# Mutating a nanobody against a bacterial nucleotidyl transferase domain

The target is a bacterial protein containing a polymerase nucleotidyl transferase domain, and the binder is a 119-residue nanobody.

Target sequence: MDDHTRLLLSAFKSNLSRDTRDRIRSLRVFGSYARGEAEPDSDLDILALVDRWTPELQQAIADAAYRAMWDDDFKVILSPKVFTEEEFLTRLQQGYSFYRSVAKEAIAL

Starting nanobody: QVQLVESGGGLVQPGGSLRLSCAASGSTSSIFVMGWYRQAPGEQRESVASMAEGRPPLYADSVKGRFTISRDNAKNTVALQMNSLKPEDTAVYYCHAITLVNHKNTRYWGQGTQVTVSS

Here is the predicted structure of the unmutated complex.
């Protein structure tokens, strides 16, 4: 992961309020960036596992990413995906291919 | 594919107002962000305002309080209301859109519309 991407992810994390961060169990990168296959037009996919999903939490995470992208002139597109930890683990145990791929490749922030 | 067509540029006196409009057509349901950039002669293109669905607009510091970006979702049109114009706002203004499809993003630019603020 290059220095620019690290700085962008750091900005995203710093844009999260303490209340929002306390409700996030983990943040991970998945997709092409996690696999080392990112191209100039690849989105930076972020998995956010939370205790309970609310529209306000979804908005806060999306807003933090949007502000980070704006400050970076949208050079890299952040794409946060928010799941409850329970939902993610249930679907993973059920064997759905998306969840298995993400669990295998995801890298902690 | 997305096409962007700007309108509304022109010549105006300092302190005046202009309203720019950008109509998006094509695969518009995939648009993640729309916004405005500007470029003055001999300068780098700079961001002016940005709008994403469901979020407050963002503005460059130099235009806050004077410019307002708005979107008509039914018409896939974004507008930039420019009030209290100054000579330093003189530039070509570009509509910009970013689409997000299948973990890939694509960027689109309009042709640009000239805004001139002069006595």
């Amino acid at each position: 992961m290059d220095d620019h991407t690290r700085l962008l992810l750091s900005a995203f994390k710093s844009n999260l309020s303490r209340d929002t961060r306390d409700r996030i169990r983990s943040l991970r990168v998945f997709g092409s960036y996690a696999r080392g296959e990112a191209e100039p037009d690849s989105d930076l996919d972020i998995l956010a596992l939370v205790d309970r999903w609310t529209p306000e939490l979804q908005q806060a995470i999306a807003d933090a990413a949007y502000r980070a992208m704006w400050d970076d002139d949208f050079k890299v597109i952040l794409s946060p995906k928010v799941f409850t930890e329970e939902e993610f683990l249930t679907r993973l145990q059920q064997g759905y291919s998306f969840y298995r791929s993400v669990a295998k490749e995801a890298i902690a922030l | 594919q997305v096409q962007l067509v700007e309108s509304g540029g022109g010549l105006v006196q300092p302190g005046g107002s202009l309203r720019l409009s950008c109509a998006a057509s094509g695969s518009t349901s995939s648009i993640f962000v729309m916004g405005w950039y500007r470029q003055a002669p001999g300068e780098q293109r700079e961001s002016v305002a940005s709008m994403a669905e469901g979020r407050p607009p963002l503005y460059a510091d130099s235009v806050k309080g004077r410019f307002t970006i708005s979107r008509d979702n039914a018409k896939n049109t974004v507008a930039l209301q420019m009030n209290s114009l100054k000579p330093e706002d003189t530039a070509v203004y570009y509509c910009h859109a970013i689409t997000l499809v299948n973990h890939k993003n694509t960027r689109y630019w309009g042709q640009g519309t000239q805004v001139t603020v002069s006595s």

The site spans a target helix carrying Tyr66 and Trp70, the following loop with Asp73, Phe74 and Ile77, and an acidic loop with Glu39, Asp41 and Asp43. The nanobody's CDR2 lies along the helix, while CDR3 reaches both loops. Numbering is sequential along each chain, with no antibody scheme applied.

All structures and binding outcomes here are computed, and none has been measured. Each variant is compared with its parent, the best design up to that point.

## R107W

What happens when tryptophan replaces Arg107 in the nanobody's CDR3?

Prediction: Computed binding goes down sharply. Arg107 hydrogen-bonds to the backbone of target Phe74 and Lys75, whereas tryptophan only rests against Phe74. Nanobody Asn105 also loses its bond to target Asp43. Ring packing seems a poor substitute for these polar links, and the mutation is dropped.

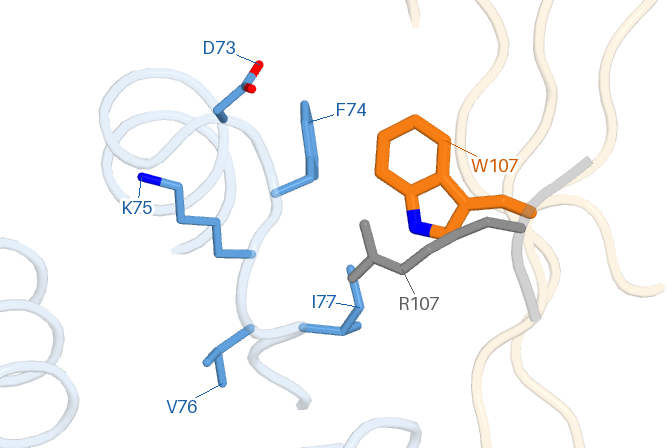
R107W near target Phe74 and Lys75, with the old side chain in gray, the new one in orange and target residues in blue. Dashes in these pictures mark polar contacts in a single prediction; the description keeps to bonds found in a majority of the models.

## A52T, I98T and K104R

How does A52T in CDR2 fare together with I98T and K104R in CDR3?

Prediction: Predicted affinity is far lower. In the parent, Ala52 touches target Tyr66, Ile98 packs against Phe74 and Ile77, and Lys104 forms salt bridges with Glu39 and Asp41. The variant cannot be placed reliably and is discarded. Losing hydrophobic bulk at 98 may matter, but the three effects cannot be separated.

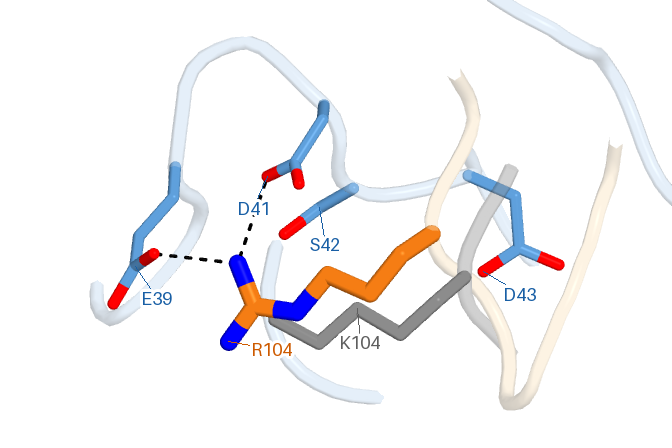
K104R beside target Glu39, Asp41 and Asp43.

## G54A

What does a methyl group do at Gly54 in CDR2?

Prediction: Computed binding is about the same. Glycine only grazes target Gln59, while alanine makes a backbone hydrogen bond to it. That bond brings no evident benefit, so glycine stays.

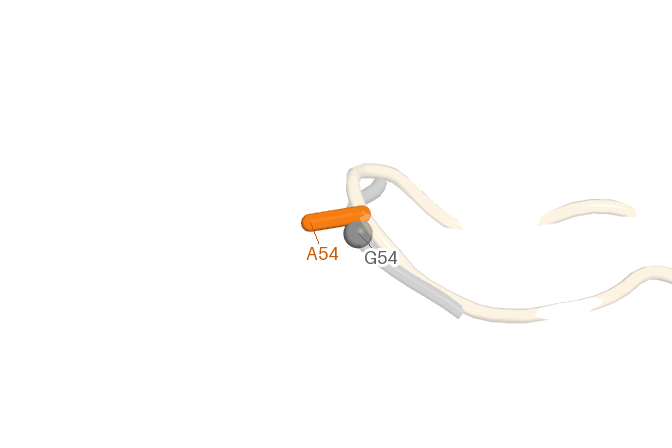
G54A, with no target residue close enough to be drawn.

## P56A

What follows from exchanging Pro56 in CDR2 for alanine?

Prediction: Predicted affinity increases. Proline brushes target Asp63 and Tyr66, and alanine only brushes Tyr66, so direct contacts do not explain the gain. Removing the rigid ring may let the loop settle better against the helix. This variant becomes the parent.

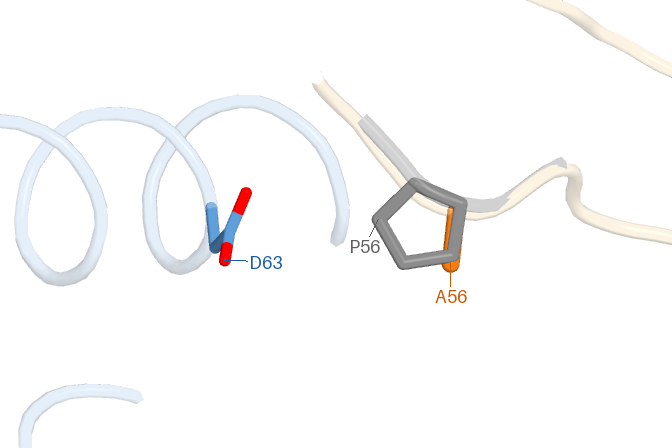
P56A near target Asp63.

## R107A

What if Arg107 in CDR3 is trimmed to alanine?

Prediction: The mutation is predicted to weaken binding greatly. Alanine cannot replace arginine's hydrogen bond to the backbone of target Phe74, and no dependable binding arrangement emerges. As with tryptophan, the result suggests that this parent relies on a polar link to that loop. Arg107 stays.

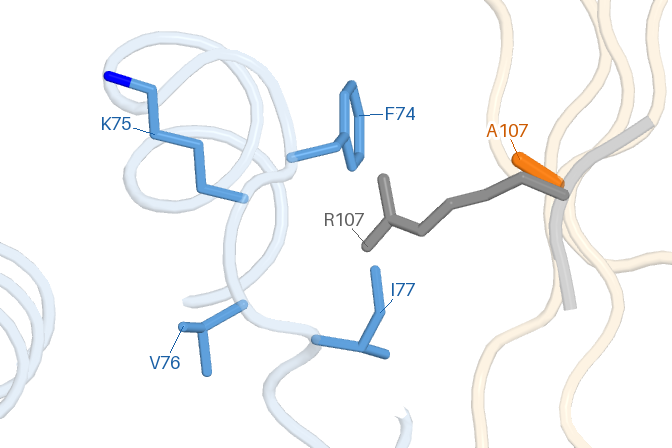
R107A laid onto the parent's pose, near target Phe74 and Lys75.

## L100F

How does phenylalanine compare with Leu100 in CDR3?

Prediction: Computed binding goes down steeply. Leucine packs against target Ile77, but the ring lies against Asp43, and nanobody Phe32 picks up a contact with Ile77. A rigid aromatic group beside a carboxylate is probably a poor trade for leucine's hydrophobic fit. Leucine is retained.

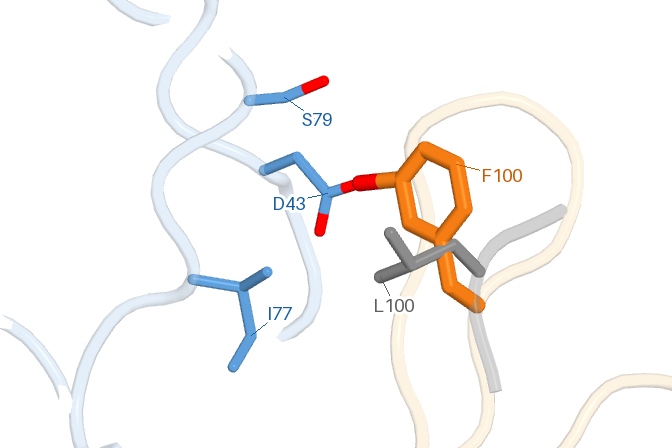
L100F among target Asp43, Ile77 and Ser79.

## N105K

What is the effect of lysine in place of Asn105 in CDR3?

Prediction: Predicted affinity is higher. Asparagine's side chain hydrogen-bonds to target Asp43 and the backbone of Asp41. Lysine bonds instead to the backbone of Phe74 and Lys75, while keeping the main-chain link to Asp41 and the packing on Ile77. It thus ties the two target loops together, plausibly because its long side chain can offer an amine to distant carbonyls.

Elsewhere, nanobody Phe32, Tyr37 and Ala52 gain contacts, while Leu100 loses target Ile77 and His103 loses Asp45. N105K joins P56A in the parent.

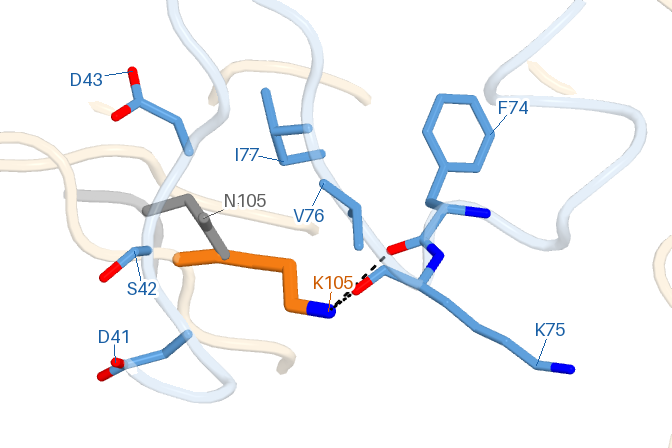
N105K with target Asp41, Asp43, Phe74, Lys75 and Ile77.

## K104R

What does arginine do when it alone replaces Lys104 in CDR3?

Prediction: Predicted affinity is essentially unchanged. Lysine forms salt bridges with target Glu39 and Asp41, while arginine pairs only with Asp41. Either positive side chain seems to suit this acidic patch, and the parent keeps lysine.

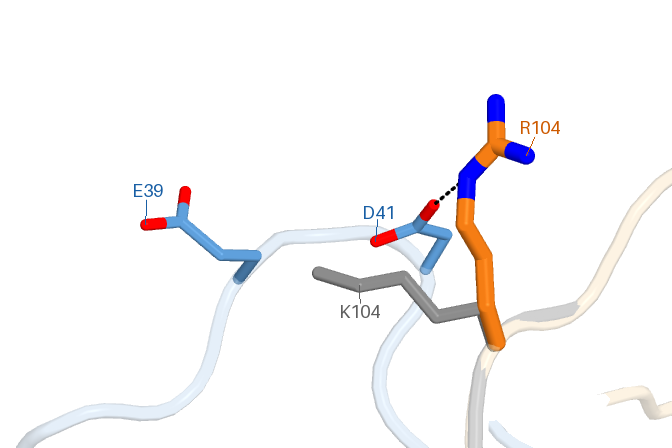
K104R next to target Glu39 and Asp41.

## G54L

How does the larger leucine behave at Gly54 in CDR2?

Prediction: Computed binding holds steady. In this parent, glycine already makes a backbone hydrogen bond to target Gln59, and leucine preserves it. The added side chain finds nothing on the target to pack against and is not adopted.

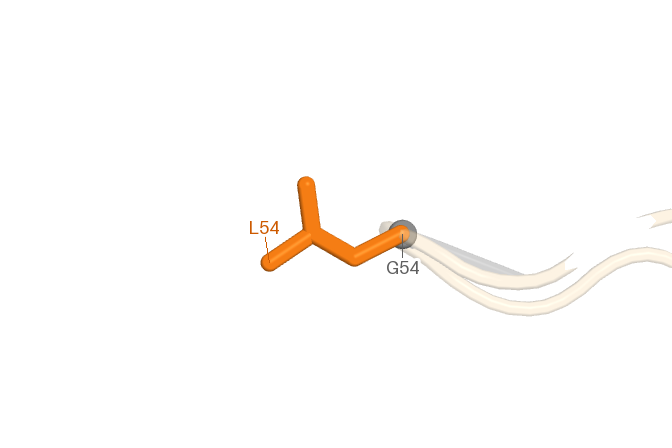
G54L, with no target residue within drawing distance.

## G54L, L58I and R107E

What comes of combining G54L and L58I in CDR2 with a charge reversal in CDR3, R107E?

Prediction: Predicted affinity stays roughly level. Leu54 keeps the backbone bond to target Gln59, and Ile58 covers Tyr66, Arg67 and Trp70 just as leucine does. Glu107 gives up arginine's contacts with Asp73 and Phe74, and nanobody Tyr37 loses Asp73 too.

Given the earlier results at 107, this tolerance is striking. Lys105 now bonds to the same target loop and may make the arginine dispensable. The parent is unchanged.

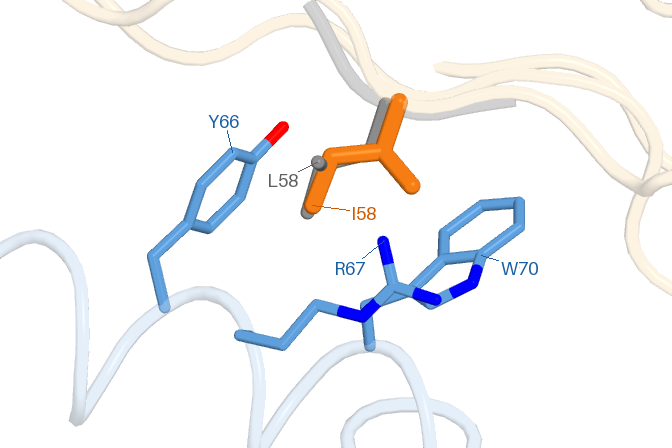
L58I against target Tyr66, Arg67 and Trp70.

## V33D

What happens when aspartate replaces Val33 in CDR1?

Prediction: Predicted affinity decreases. Valine packs against target Phe74. Aspartate still touches it and adds packing and a hydrogen bond with Tyr66, but nanobody Ser50 and Gly54 lose their backbone bonds to Tyr66 and Gln59, respectively. Holding a charge between aromatic rings probably costs more than the new bond repays, so valine stays.

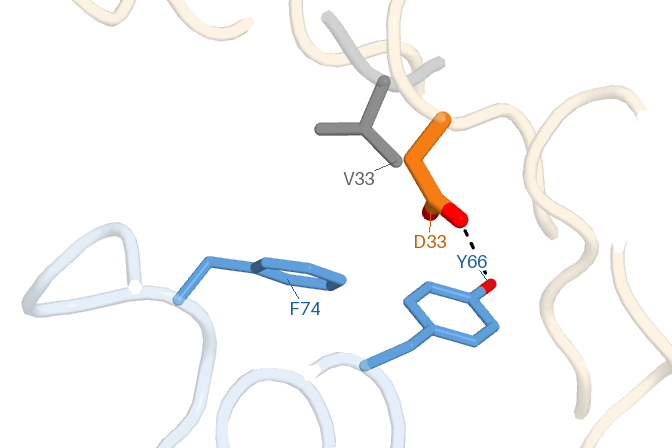
V33D with target Tyr66 and Phe74.

## I98L

What does swapping Ile98 for its isomer leucine do in CDR3?

Prediction: Computed binding goes down. Isoleucine touches both target Phe74 and Ile77, whereas leucine reaches only Phe74. Nearby contacts reshuffle, with nanobody Phe32 moving from Ile77 to Phe74 and Leu100 from Asp43 to Ile77. Since the isomers are equally large, the branching pattern appears to matter. Isoleucine is kept.

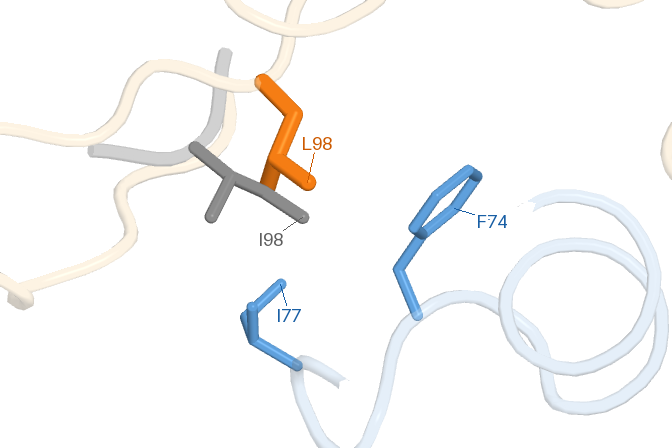
I98L beside target Phe74 and Ile77.

## S50N, A52R and R55L

How do three simultaneous CDR2 mutations, S50N, A52R and R55L, play out?

Prediction: Together they are predicted to strengthen binding. Asn50 keeps serine's hydrogen bonds to target Tyr66 and its contact with Trp70, and adds packing on Tyr66 and Phe74. Arg52 still lies against Tyr66, though without alanine's backbone bond. Leu55 trades arginine's salt bridge to Asp63 for packing on that residue, and continues to cover Ala62 and Tyr66. Nanobody Arg107 stops packing on Phe74.

Fuller coverage of the helix and its aromatic rings may explain the gain, but no single mutation can be credited. All three are carried forward.

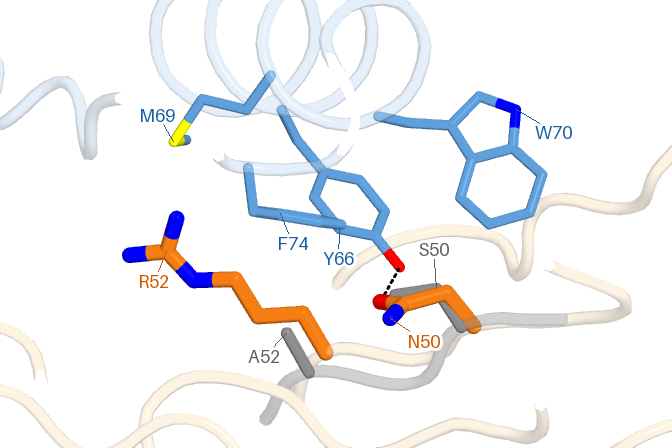
S50N and A52R with target Tyr66, Met69, Trp70 and Phe74.

## K104R with the revised CDR2

How does arginine at position 104 of CDR3 fare in this parent?

Prediction: Computed binding hardly moves. Arginine again keeps the salt bridge and packing with target Asp41 while letting go of Glu39. Pairing with Asp41 appears sufficient, and Lys104 remains.

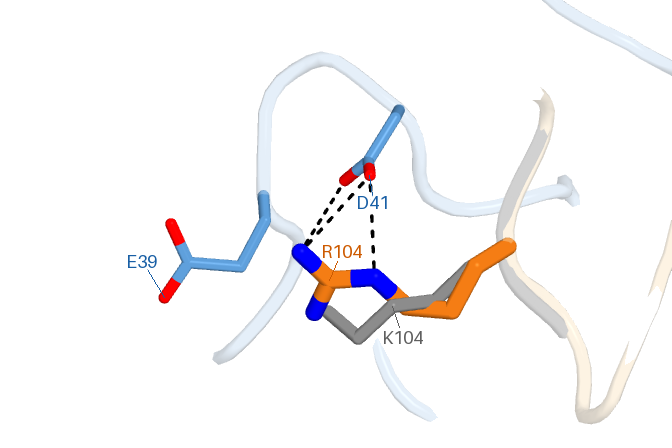
K104R facing target Glu39 and Asp41.

## G54S, L100F and K105N

What results from G54S in CDR2 along with L100F and K105N in CDR3?

Prediction: Predicted affinity decreases drastically. In the parent, Gly54 bonds to target Gln59, Leu100 packs on Asp43 and Ile77, and Lys105 bridges the loops. The variant's position on the target is too uncertain to read contacts from, and it is set aside. Phe100 and Asn105 each fare worse than the alternative in earlier single comparisons, making them likelier causes than Ser54.

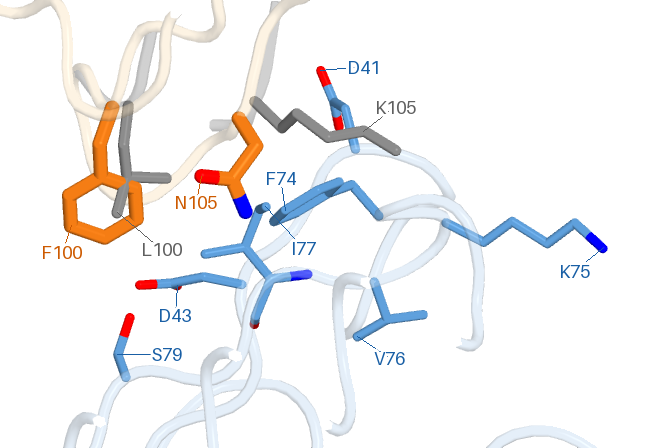
K105N and L100F laid onto the parent's pose, near target Asp41, Asp43, Phe74 and Ile77.

## L55K, Y59D and I98S

What do L55K and Y59D in CDR2 do together with I98S in CDR3?

Prediction: Predicted affinity is much lower. The parent's Leu55 covers target Ala62, Asp63 and Tyr66, its Tyr59 skims Trp70, and its Ile98 contacts Phe74 and Ile77. The variant yields no trustworthy complex and is not kept. Serine at 98 is a suspect, since even leucine is disfavored there, but its effect is not isolated.

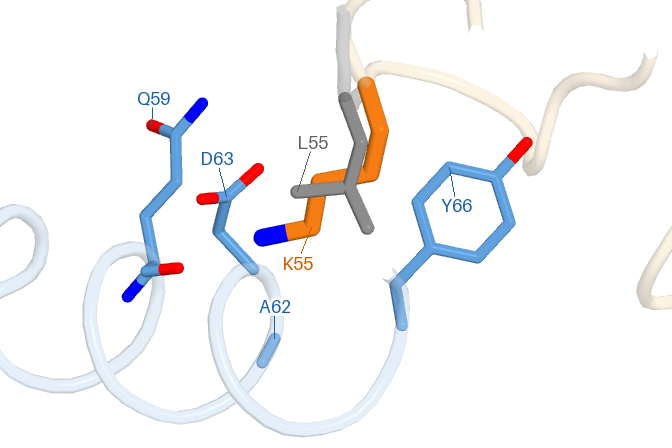
L55K laid onto the parent's pose, near target Ala62, Asp63 and Tyr66.

## H103N

How does asparagine compare with His103 in CDR3?

Prediction: The swap is predicted to weaken binding. Histidine hydrogen-bonds to target Asp43 through both backbone and side chain, whereas asparagine merely touches it. Nanobody Phe32 gains a contact with Phe74, but this apparently does not offset the looser hold on the acidic loop. Histidine stays.

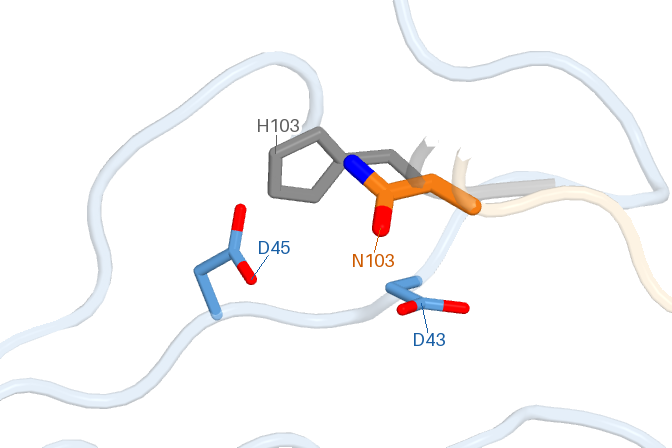
H103N near target Asp43 and Asp45.

## R107E

What does glutamate do at position 107 of CDR3 as a single mutation?

Prediction: Predicted affinity is about the same. Arginine's bonds to the backbone of target Asp73 and Phe74 disappear, glutamate makes no lasting contact, and nanobody Tyr37 stops packing on Asp73. This fits the idea that Lys105 secures the loop, although tryptophan and alanine are tested only alongside Asn105. The parent keeps arginine.

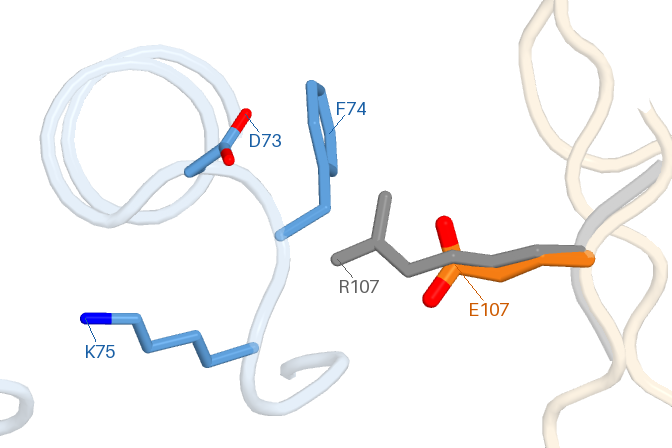
R107E near target Asp73, Phe74 and Lys75.

## V33Y, L58D and L100Y

What happens with a mutation in each CDR: V33Y, L58D and L100Y?

Prediction: Computed binding goes down by a wide margin. The parent's Val33 packs on target Phe74, Leu58 on Tyr66, Arg67 and Trp70, and Leu100 on Asp43 and Ile77. No convincing placement is found for the variant, which is discarded. The tyrosines may crowd the interface and aspartate may suit the aromatic patch poorly, but their individual effects are unknown.

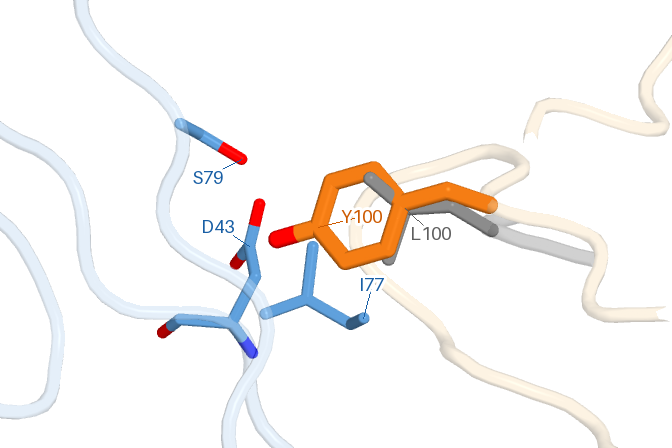
L100Y laid onto the parent's pose, near target Asp43, Ile77 and Ser79.

## What this target wants from a binder

The best design carries S50N, A52R, R55L, P56A and N105K. Its predicted affinity is far higher than the starting nanobody's, and its interface is modelled with confidence.

Best design: QVQLVESGGGLVQPGGSLRLSCAASGSTSSIFVMGWYRQAPGEQRESVANMREGLAPLYADSVKGRFTISRDNAKNTVALQMNSLKPEDTAVYYCHAITLVNHKKTRYWGQGTQVTVSS

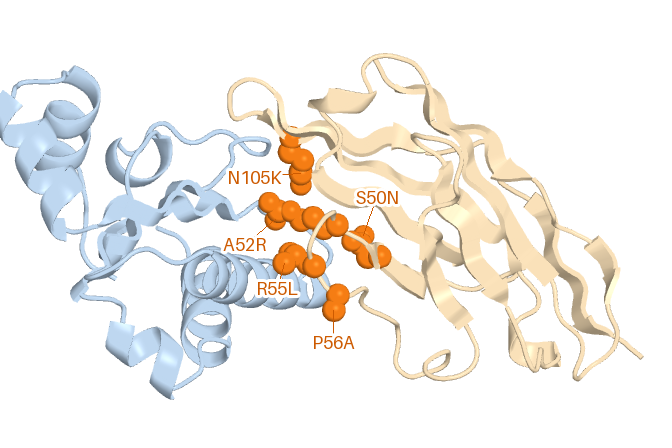
The whole final complex, with the target in pale blue, the nanobody in pale orange and side chains that differ from the start as orange spheres.

Along the target helix, the predictions favor broad packing around Tyr66 and Trp70. Nanobody Asn50, Arg52 and Leu55 provide it as a set, supported by leucine, or apparently isoleucine, at 58. Alanine is preferred to proline at 56, while 54 accepts glycine, alanine or leucine.

Around target Phe74 and Ile77, they favor aliphatic side chains of the right shape: nanobody Val33, Ile98 and Leu100. At the acidic loop, they favor His103 to bond with target Asp43, a positive charge at 104 for Asp41, and Lys105 to reach across to the backbone of Phe74 and Lys75. With Lys105 present, position 107 accepts glutamate as well as arginine.

The changes to avoid, by these predictions, are aspartate at 33, leucine at 98, phenylalanine at 100, asparagine at 103, and tryptophan or alanine at 107, at least while 105 is asparagine. Combinations that put a small polar residue at 98 or an aromatic ring at 100 are also strongly disfavored.